The target is a histidine kinase from Methylobacteriaceae.

Target sequence: MTAHEIVDLNRARAALARQCHAITKRMGAIDLAPVSMAEDLTRILLAIEAVDRALVVAGHPYLPPELQAGT

Starting binder: SEIEAYKKAISESYKILKKMSDIAAEAVKSGELKPEFVVPEIERVSEMLEVLERFKEIVEEEEEGEEDEEVIEELEEIIEDAKNLIKKLKKLIS

Predicted complex (target, then binder):
Amino acid sequence: MTAHEIVDLNRARAALARQCHAITKRMGAIDLAPVSMAEDLTRILLAIEAVDRALVVAGHPYLPPELQAGT
Amino acid sequence: SEIEAYKKAISESYKILKKMSDIAAEAVKSGELKPEFVVPEIERVSEMLEVLERFKEIVEEEEEGEEDEEVIEELEEIIEDAKNLIKKLKKLIS
Repeated sequence: MTAHEIVDLNRARAALARQCHAITKRMGAIDLAPVSMAEDLTRILLAIEAVDRALVVAGHPYLPPELQAGT
Repeated sequence: SEIEAYKKAISESYKILKKMSDIAAEAVKSGELKPEFVVPEIERVSEMLEVLERFKEIVEEEEEGEEDEEVIEELEEIIEDAKNLIKKLKKLIS
């Protein structure tokens, strides 16, 4: 896996993580969210799992940006 | 039935999170993964916990009793499991 492909996976993962966060916040704010919203969350989590697994196989496990910052 | 369908979907999401978290935890214990790489798992389980607690509050507000009591009990079990999972994951990075 090339360095460019690793950057693309990290970018995709960040986008998926933003969607995951937005959905969970919206579900927590609604009296009863639609079932389809919970199902979308499941699909997003599966996609994140797939990206994270690919990064582990490549030897470059995902590191959150806050942990990437220097001392 | 809408409550039951929602519970089923959320329960499935939690099962996926638990699987992902268990895989990451085992990789940390075996030395294949550095401990800081479980932070994303902690974040995801914490977000799911907020959703689970909010859903339980919604079901409790109905105060209809009988069929909703079983849903509440199942949610309490999942919430407790999620809290314990967060504690386990946090121990890996402390």

None of these binders has been made or tested, so all structures and outcomes are computed predictions.

Problem: The starting design has no reliable modelled pose. What happens with glutamate in place of Ala9, in the binder's first helix?

Solution: Predicted affinity increases greatly, and this becomes the best design so far. Glu9 lies against the target's Ala38 and Glu39 and hydrogen-bonds to Thr42. That bond probably helps anchor the helix, despite the nearby negative charge of Glu39.

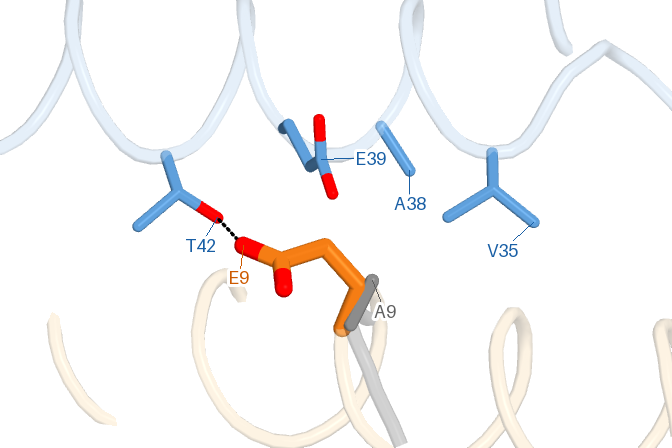
Glutamate (orange) in place of Ala9 (gray), near the target's Ala38, Glu39 and Thr42 (blue). Each close-up shows one of several predicted models, with close polar atoms joined by dashes; the description keeps to bonds found in a majority of the models.

Problem: Tyr6, in the first helix, rests on the target's Met27, Leu32, Ala33, Val35 and Ala38. How does phenylalanine fare in its place?

Solution: It ranks worse and is dropped. Phe6 touches the same residues, so the contacts do not explain why losing the hydroxyl matters.

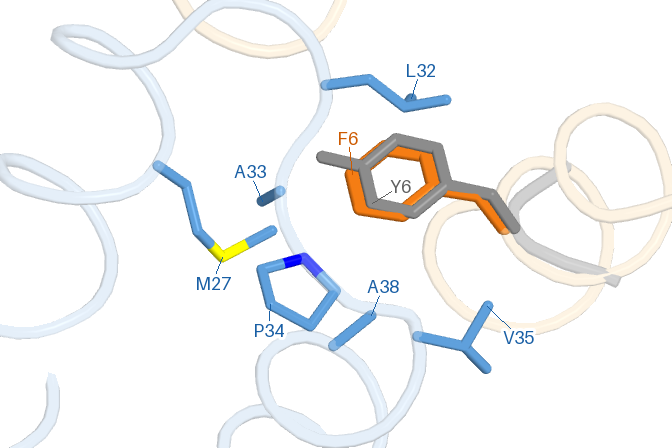
Phenylalanine in place of Tyr6, near the target's Met27, Leu32 and Val35.

Problem: Phe55, in the binder's second helix, joins Tyr6 in touching the target's Leu32. What follows from glutamine in place of Tyr6 together with tryptophan in place of Phe55?

Solution: The pair falls far behind in the prediction, with no dependable pose, and is discarded. Lost aromatic packing or added bulk could be responsible; this trial cannot separate them.

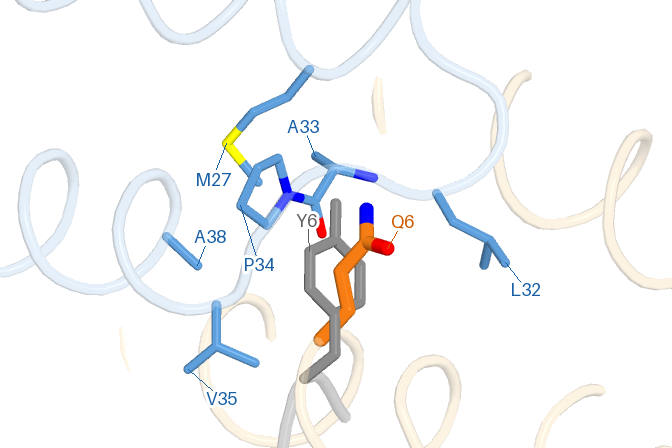
Glutamine in place of Tyr6, near the target's Met27, Leu32 and Val35.

Problem: Glu9 hydrogen-bonds to the target's Thr42. What does aspartate do in its place?

Solution: The variant is a far poorer predicted binder with no reliable pose, so Glu9 stays. Aspartate has the same charge but is one carbon shorter, suggesting that reach matters.

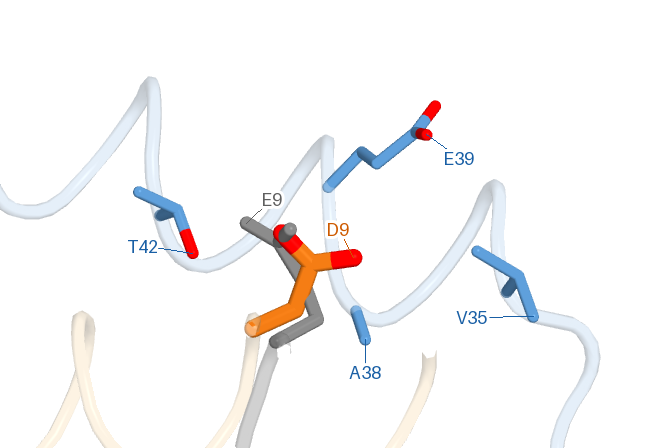
Aspartate in place of Glu9, near the target's Glu39 and Thr42.

Problem: Arg54, in the second helix, forms a salt bridge with Asp31 in a target loop. What about asparagine in its place?

Solution: Predicted affinity is about unchanged, and Arg54 is kept. Asn54 hydrogen-bonds to the backbone of the target's Ile30 and Asp31, perhaps making up for the salt bridge.

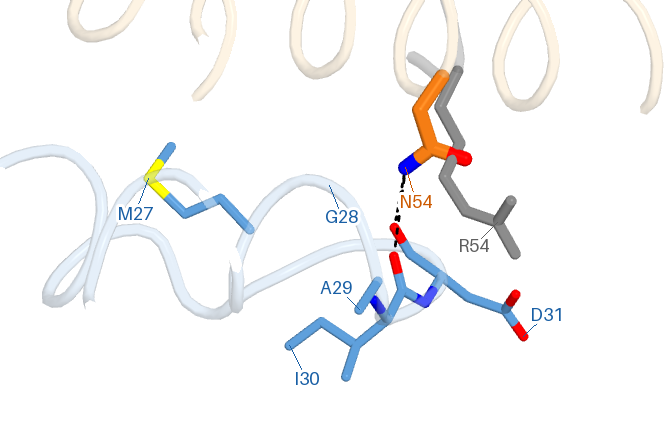
Asparagine in place of Arg54, near the target's Ile30 and Asp31.

Problem: Glu47, in the second helix, hydrogen-bonds to the target's His21 and also touches Thr24 and Lys25. How does histidine fare in its place?

Solution: It is predicted to bind far more weakly and is dropped. His47 keeps the bond to His21 but loses the other contacts. A flexible acid may suit the neighbourhood of a lysine better than a ring does.

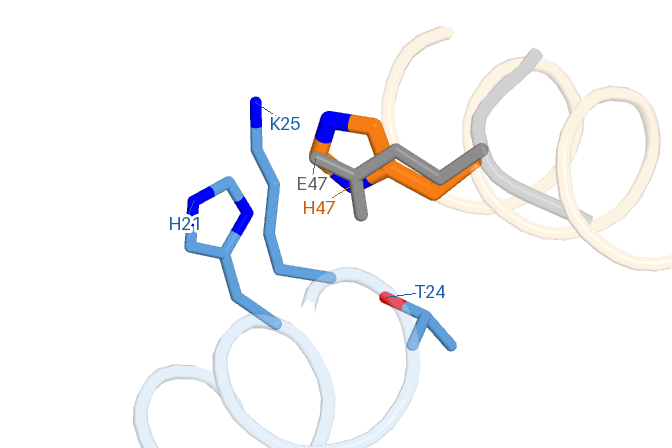
Histidine in place of Glu47, near the target's His21, Thr24 and Lys25.

Problem: Tyr6 covers the target's nonpolar patch around Met27 and Val35. What happens with proline in its place?

Solution: The design ranks far worse, lacks a trustworthy pose and is set aside. Proline removes the aromatic ring and probably distorts the helix too.

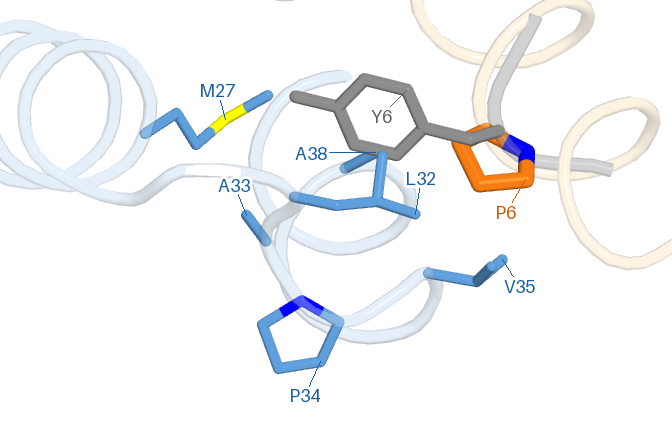
Proline in place of Tyr6, laid onto the earlier pose near the target's Met27 and Val35.

Problem: Met48, in the second helix, only grazes the target's Thr24 and Leu41. What is the effect of proline in its place?

Solution: Predicted affinity decreases sharply and no reliable pose remains, so Met48 stays. With so little contact to lose, the likely cause is disruption of the helix, since proline cannot donate a backbone hydrogen bond.

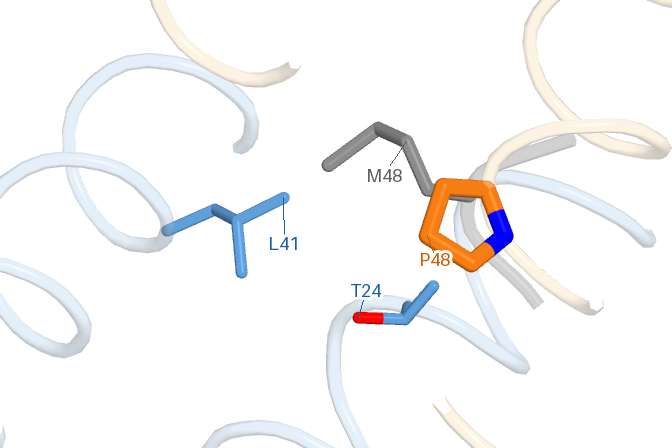
Proline in place of Met48, laid onto the earlier pose near the target's Thr24 and Leu41.

Problem: Glu9 bonds to the target's Thr42 while sitting near its acidic Glu39. How does valine fare in its place?

Solution: Valine comes out far behind in the prediction and is dropped. It still touches Ala38 and Glu39, but the bond to Thr42 disappears, as does one from the binder's Ser13 to that residue's backbone. Alanine, aspartate and valine together suggest a need for both length and a polar tip.

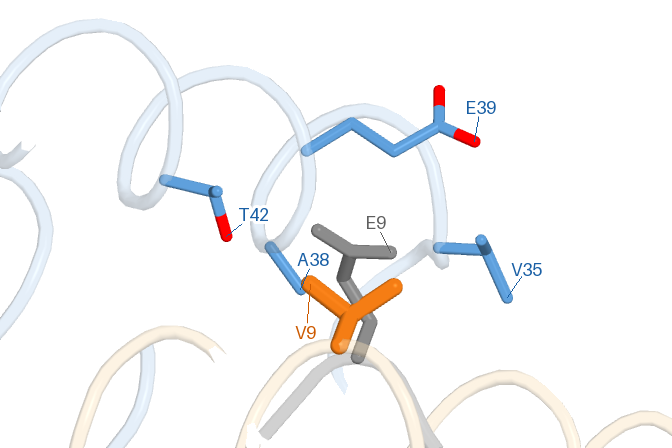
Valine in place of Glu9, near the target's Ala38, Glu39 and Thr42.

Problem: Ile58, in the second helix, lies against the target's Asp31 and Leu32. What does histidine do in its place?

Solution: This design is predicted to bind more tightly and becomes the best design so far. His58 touches the same residues, while the binder's Glu2 now reaches the target's Leu32 and its Arg54 hydrogen-bonds to the backbone of the target's Ala29. A polar ring may seat the helix better against this partly charged loop.

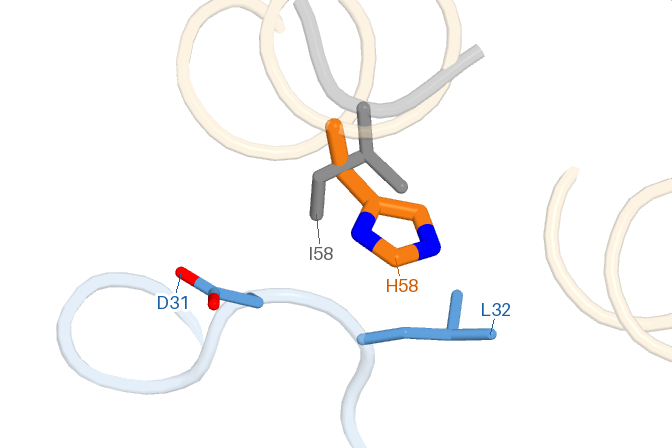
Histidine in place of Ile58, near the target's Asp31 and Leu32.

Problem: Ser13, in the first helix, touches the target's Leu41 and hydrogen-bonds to Thr42. What about tyrosine in its place?

Solution: It ranks about the same and is not adopted. Tyr13 loses the hydrogen bonds but packs against the target's Leu41, Thr42 and Leu45, possibly an even trade.

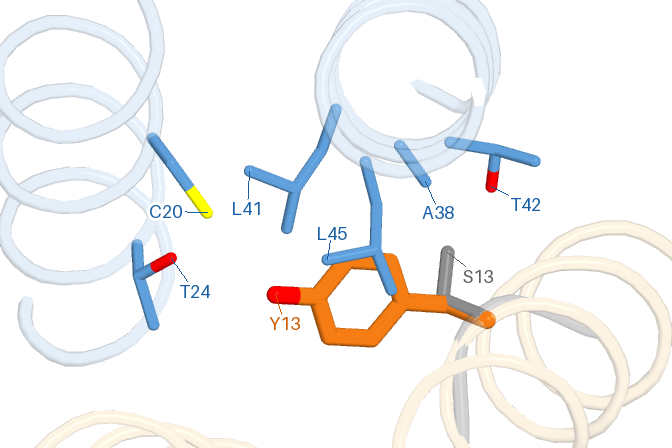
Tyrosine in place of Ser13, near the target's Leu41, Thr42 and Leu45.

Problem: Glu36, in the second helix, touches the target's Leu67. What follows from lysine in its place?

Solution: The prediction hardly moves, and Glu36 stays. Lys36 has no lasting contact with the target, so this position seems to contribute little.

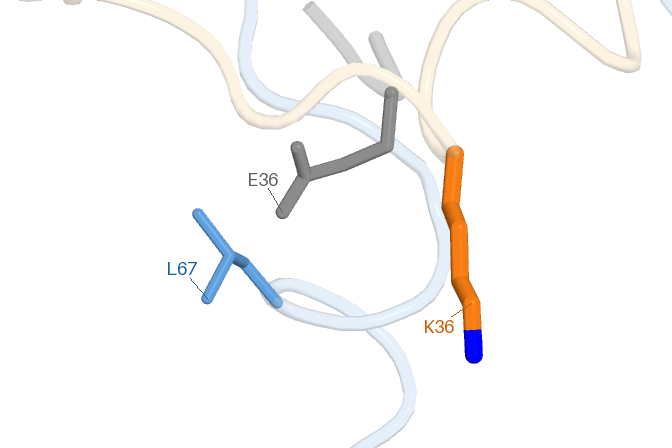
Lysine in place of Glu36, near the target's Leu67.

Problem: Ser13 bonds to both the side chain and backbone of the target's Thr42. How does alanine fare in its place?

Solution: The two come out level in the prediction, and serine is kept. Ala13 touches only the target's Leu41, while the binder's Leu17 gains contact with the target's Leu45. The serine's bonds appear dispensable.

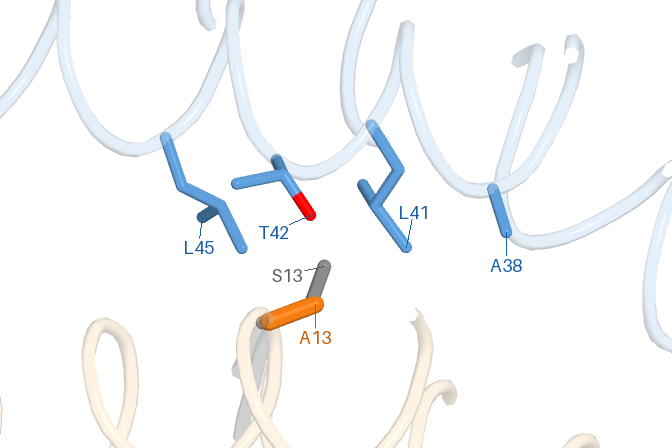
Alanine in place of Ser13, near the target's Leu41 and Thr42.

Problem: Tyr6 spans the target's patch from Met27 to Ala38. What happens with tryptophan in its place?

Solution: It is a much poorer predicted binder and is discarded. Trp6 hydrogen-bonds to the backbone of the target's Ala33 but loses Ala38, and the contacts that Glu2 and Arg54 of the binder gained alongside His58 vanish. The larger ring may shift the binder against the loop.

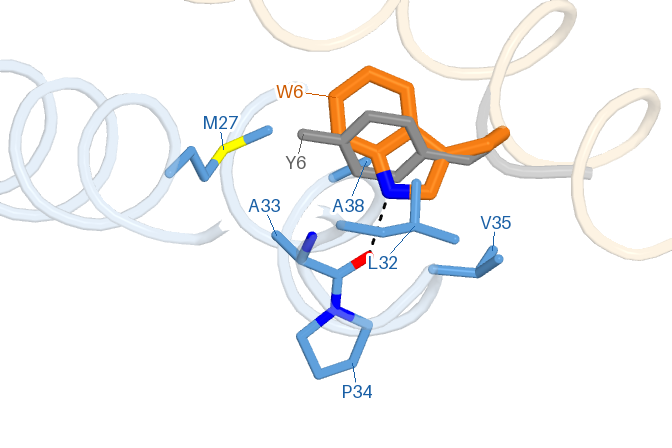
Tryptophan in place of Tyr6, near the target's Leu32, Ala33 and Ala38.

Problem: In the first helix, Ile16 touches the target's Leu45 and Leu46, while Ile23 makes no lasting contact. What comes of tyrosine in place of Ile16 together with methionine in place of Ile23?

Solution: Predicted affinity increases, and both substitutions enter the best design so far. Tyr16 keeps the leucines and adds the target's Glu49, while Met23 reaches Glu49, Asp52 and Arg53. The binder's Leu17 and Met20 gain contact with the target's Leu45, though its Lys19 loses a salt bridge to Glu49. Longer side chains probably cover more of this target helix, but neither substitution can be credited alone.

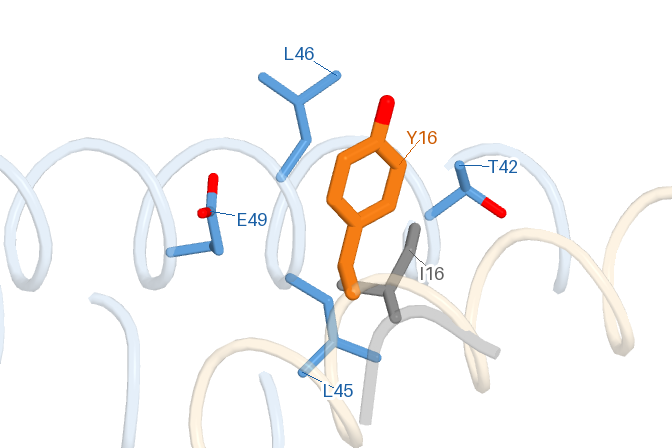
Tyrosine in place of Ile16, near the target's Leu45, Leu46 and Glu49.

Problem: Arg54 now hydrogen-bonds to the backbone of the target's Gly28 and Ala29. What does lysine do in its place?

Solution: Predicted binding stays much the same, and Arg54 remains. Lys54 trades those bonds for a salt bridge with the target's Asp31. As with asparagine, the loop seems to accept different polar partners.

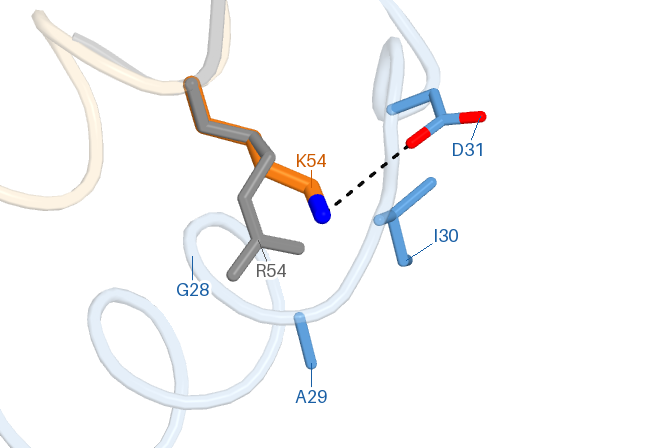
Lysine in place of Arg54, near the target's Gly28, Ala29 and Asp31.

Problem: Lys19, in the first helix, lies against the target's Glu49. How does arginine fare in its place?

Solution: It ranks worse and is dropped. Arg19 forms a salt bridge with Glu49 but approaches the target's positive Arg53, and the binder's Tyr16 and Met23 lose contact with Glu49. Repulsion and lost packing may outweigh the bridge.

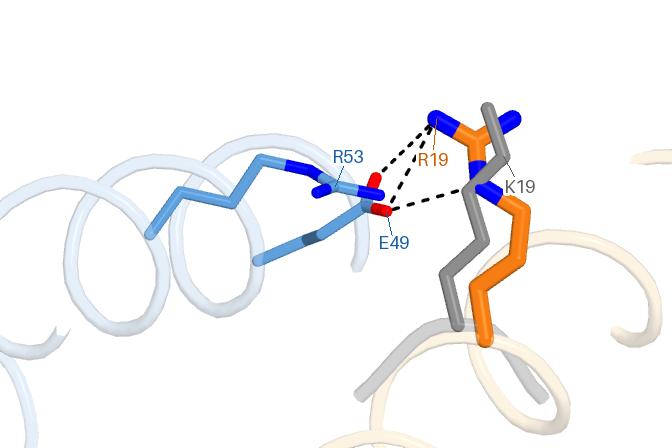
Arginine in place of Lys19, near the target's Glu49 and Arg53.

Problem: Phe37, in the second helix, touches the target's Leu63, Pro64 and Leu67, and its backbone bonds to Tyr62. What about aspartate in its place?

Solution: Predicted affinity holds roughly steady, and Phe37 is kept. Asp37 retains only the Pro64 and Leu67 contacts, suggesting that this edge of the interface matters little.

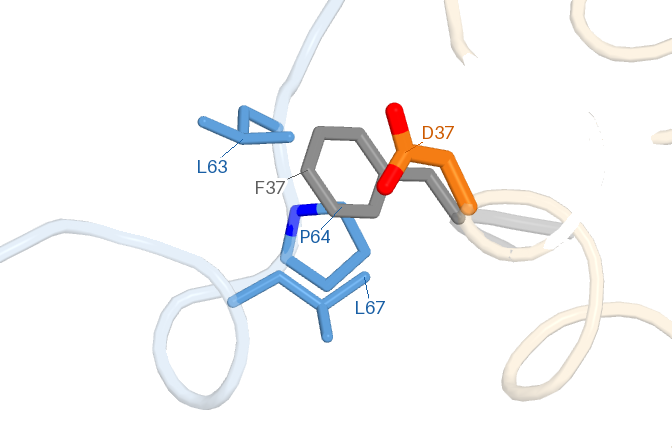
Aspartate in place of Phe37, near the target's Leu63, Pro64 and Leu67.

The best design overall carries Glu9, Tyr16, Met23 and His58. It ranks far better than the start and has a confidently modelled interface.

Final binder: SEIEAYKKEISESYKYLKKMSDMAAEAVKSGELKPEFVVPEIERVSEMLEVLERFKEHVEEEEEGEEDEEVIEELEEIIEDAKNLIKKLKKLIS

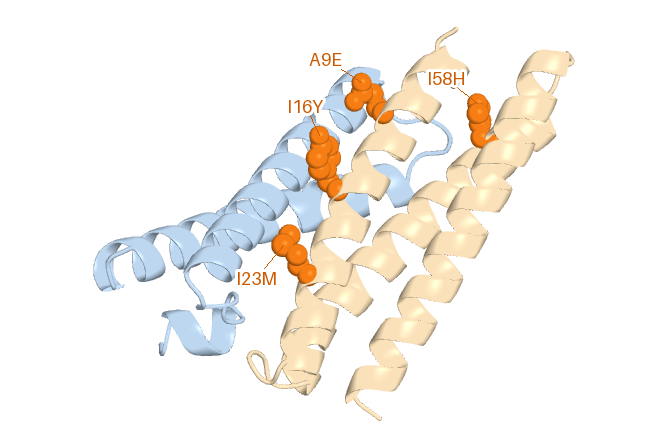
The final complex, with the target pale blue, the binder pale orange and the substituted side chains as orange spheres.

The predictions favor two intact binder helices with tyrosine at position 6 on the target's Met27 and Leu32 patch, glutamate at 9 reaching the target's Thr42, and glutamate at 47 beside the target's His21. They also favor histidine at 58 against the target's Asp31 loop, and the pairing of tyrosine at 16 with methionine at 23 along the target helix from Leu45 to Arg53.

Binder positions 13, 36 and 37 tolerate the changes tried, and 54 accepts several polar side chains. The predictions disfavor proline in the helices, other aromatic rings at 6, shorter side chains at 9, histidine at 47, and arginine at 19 near the target's Arg53.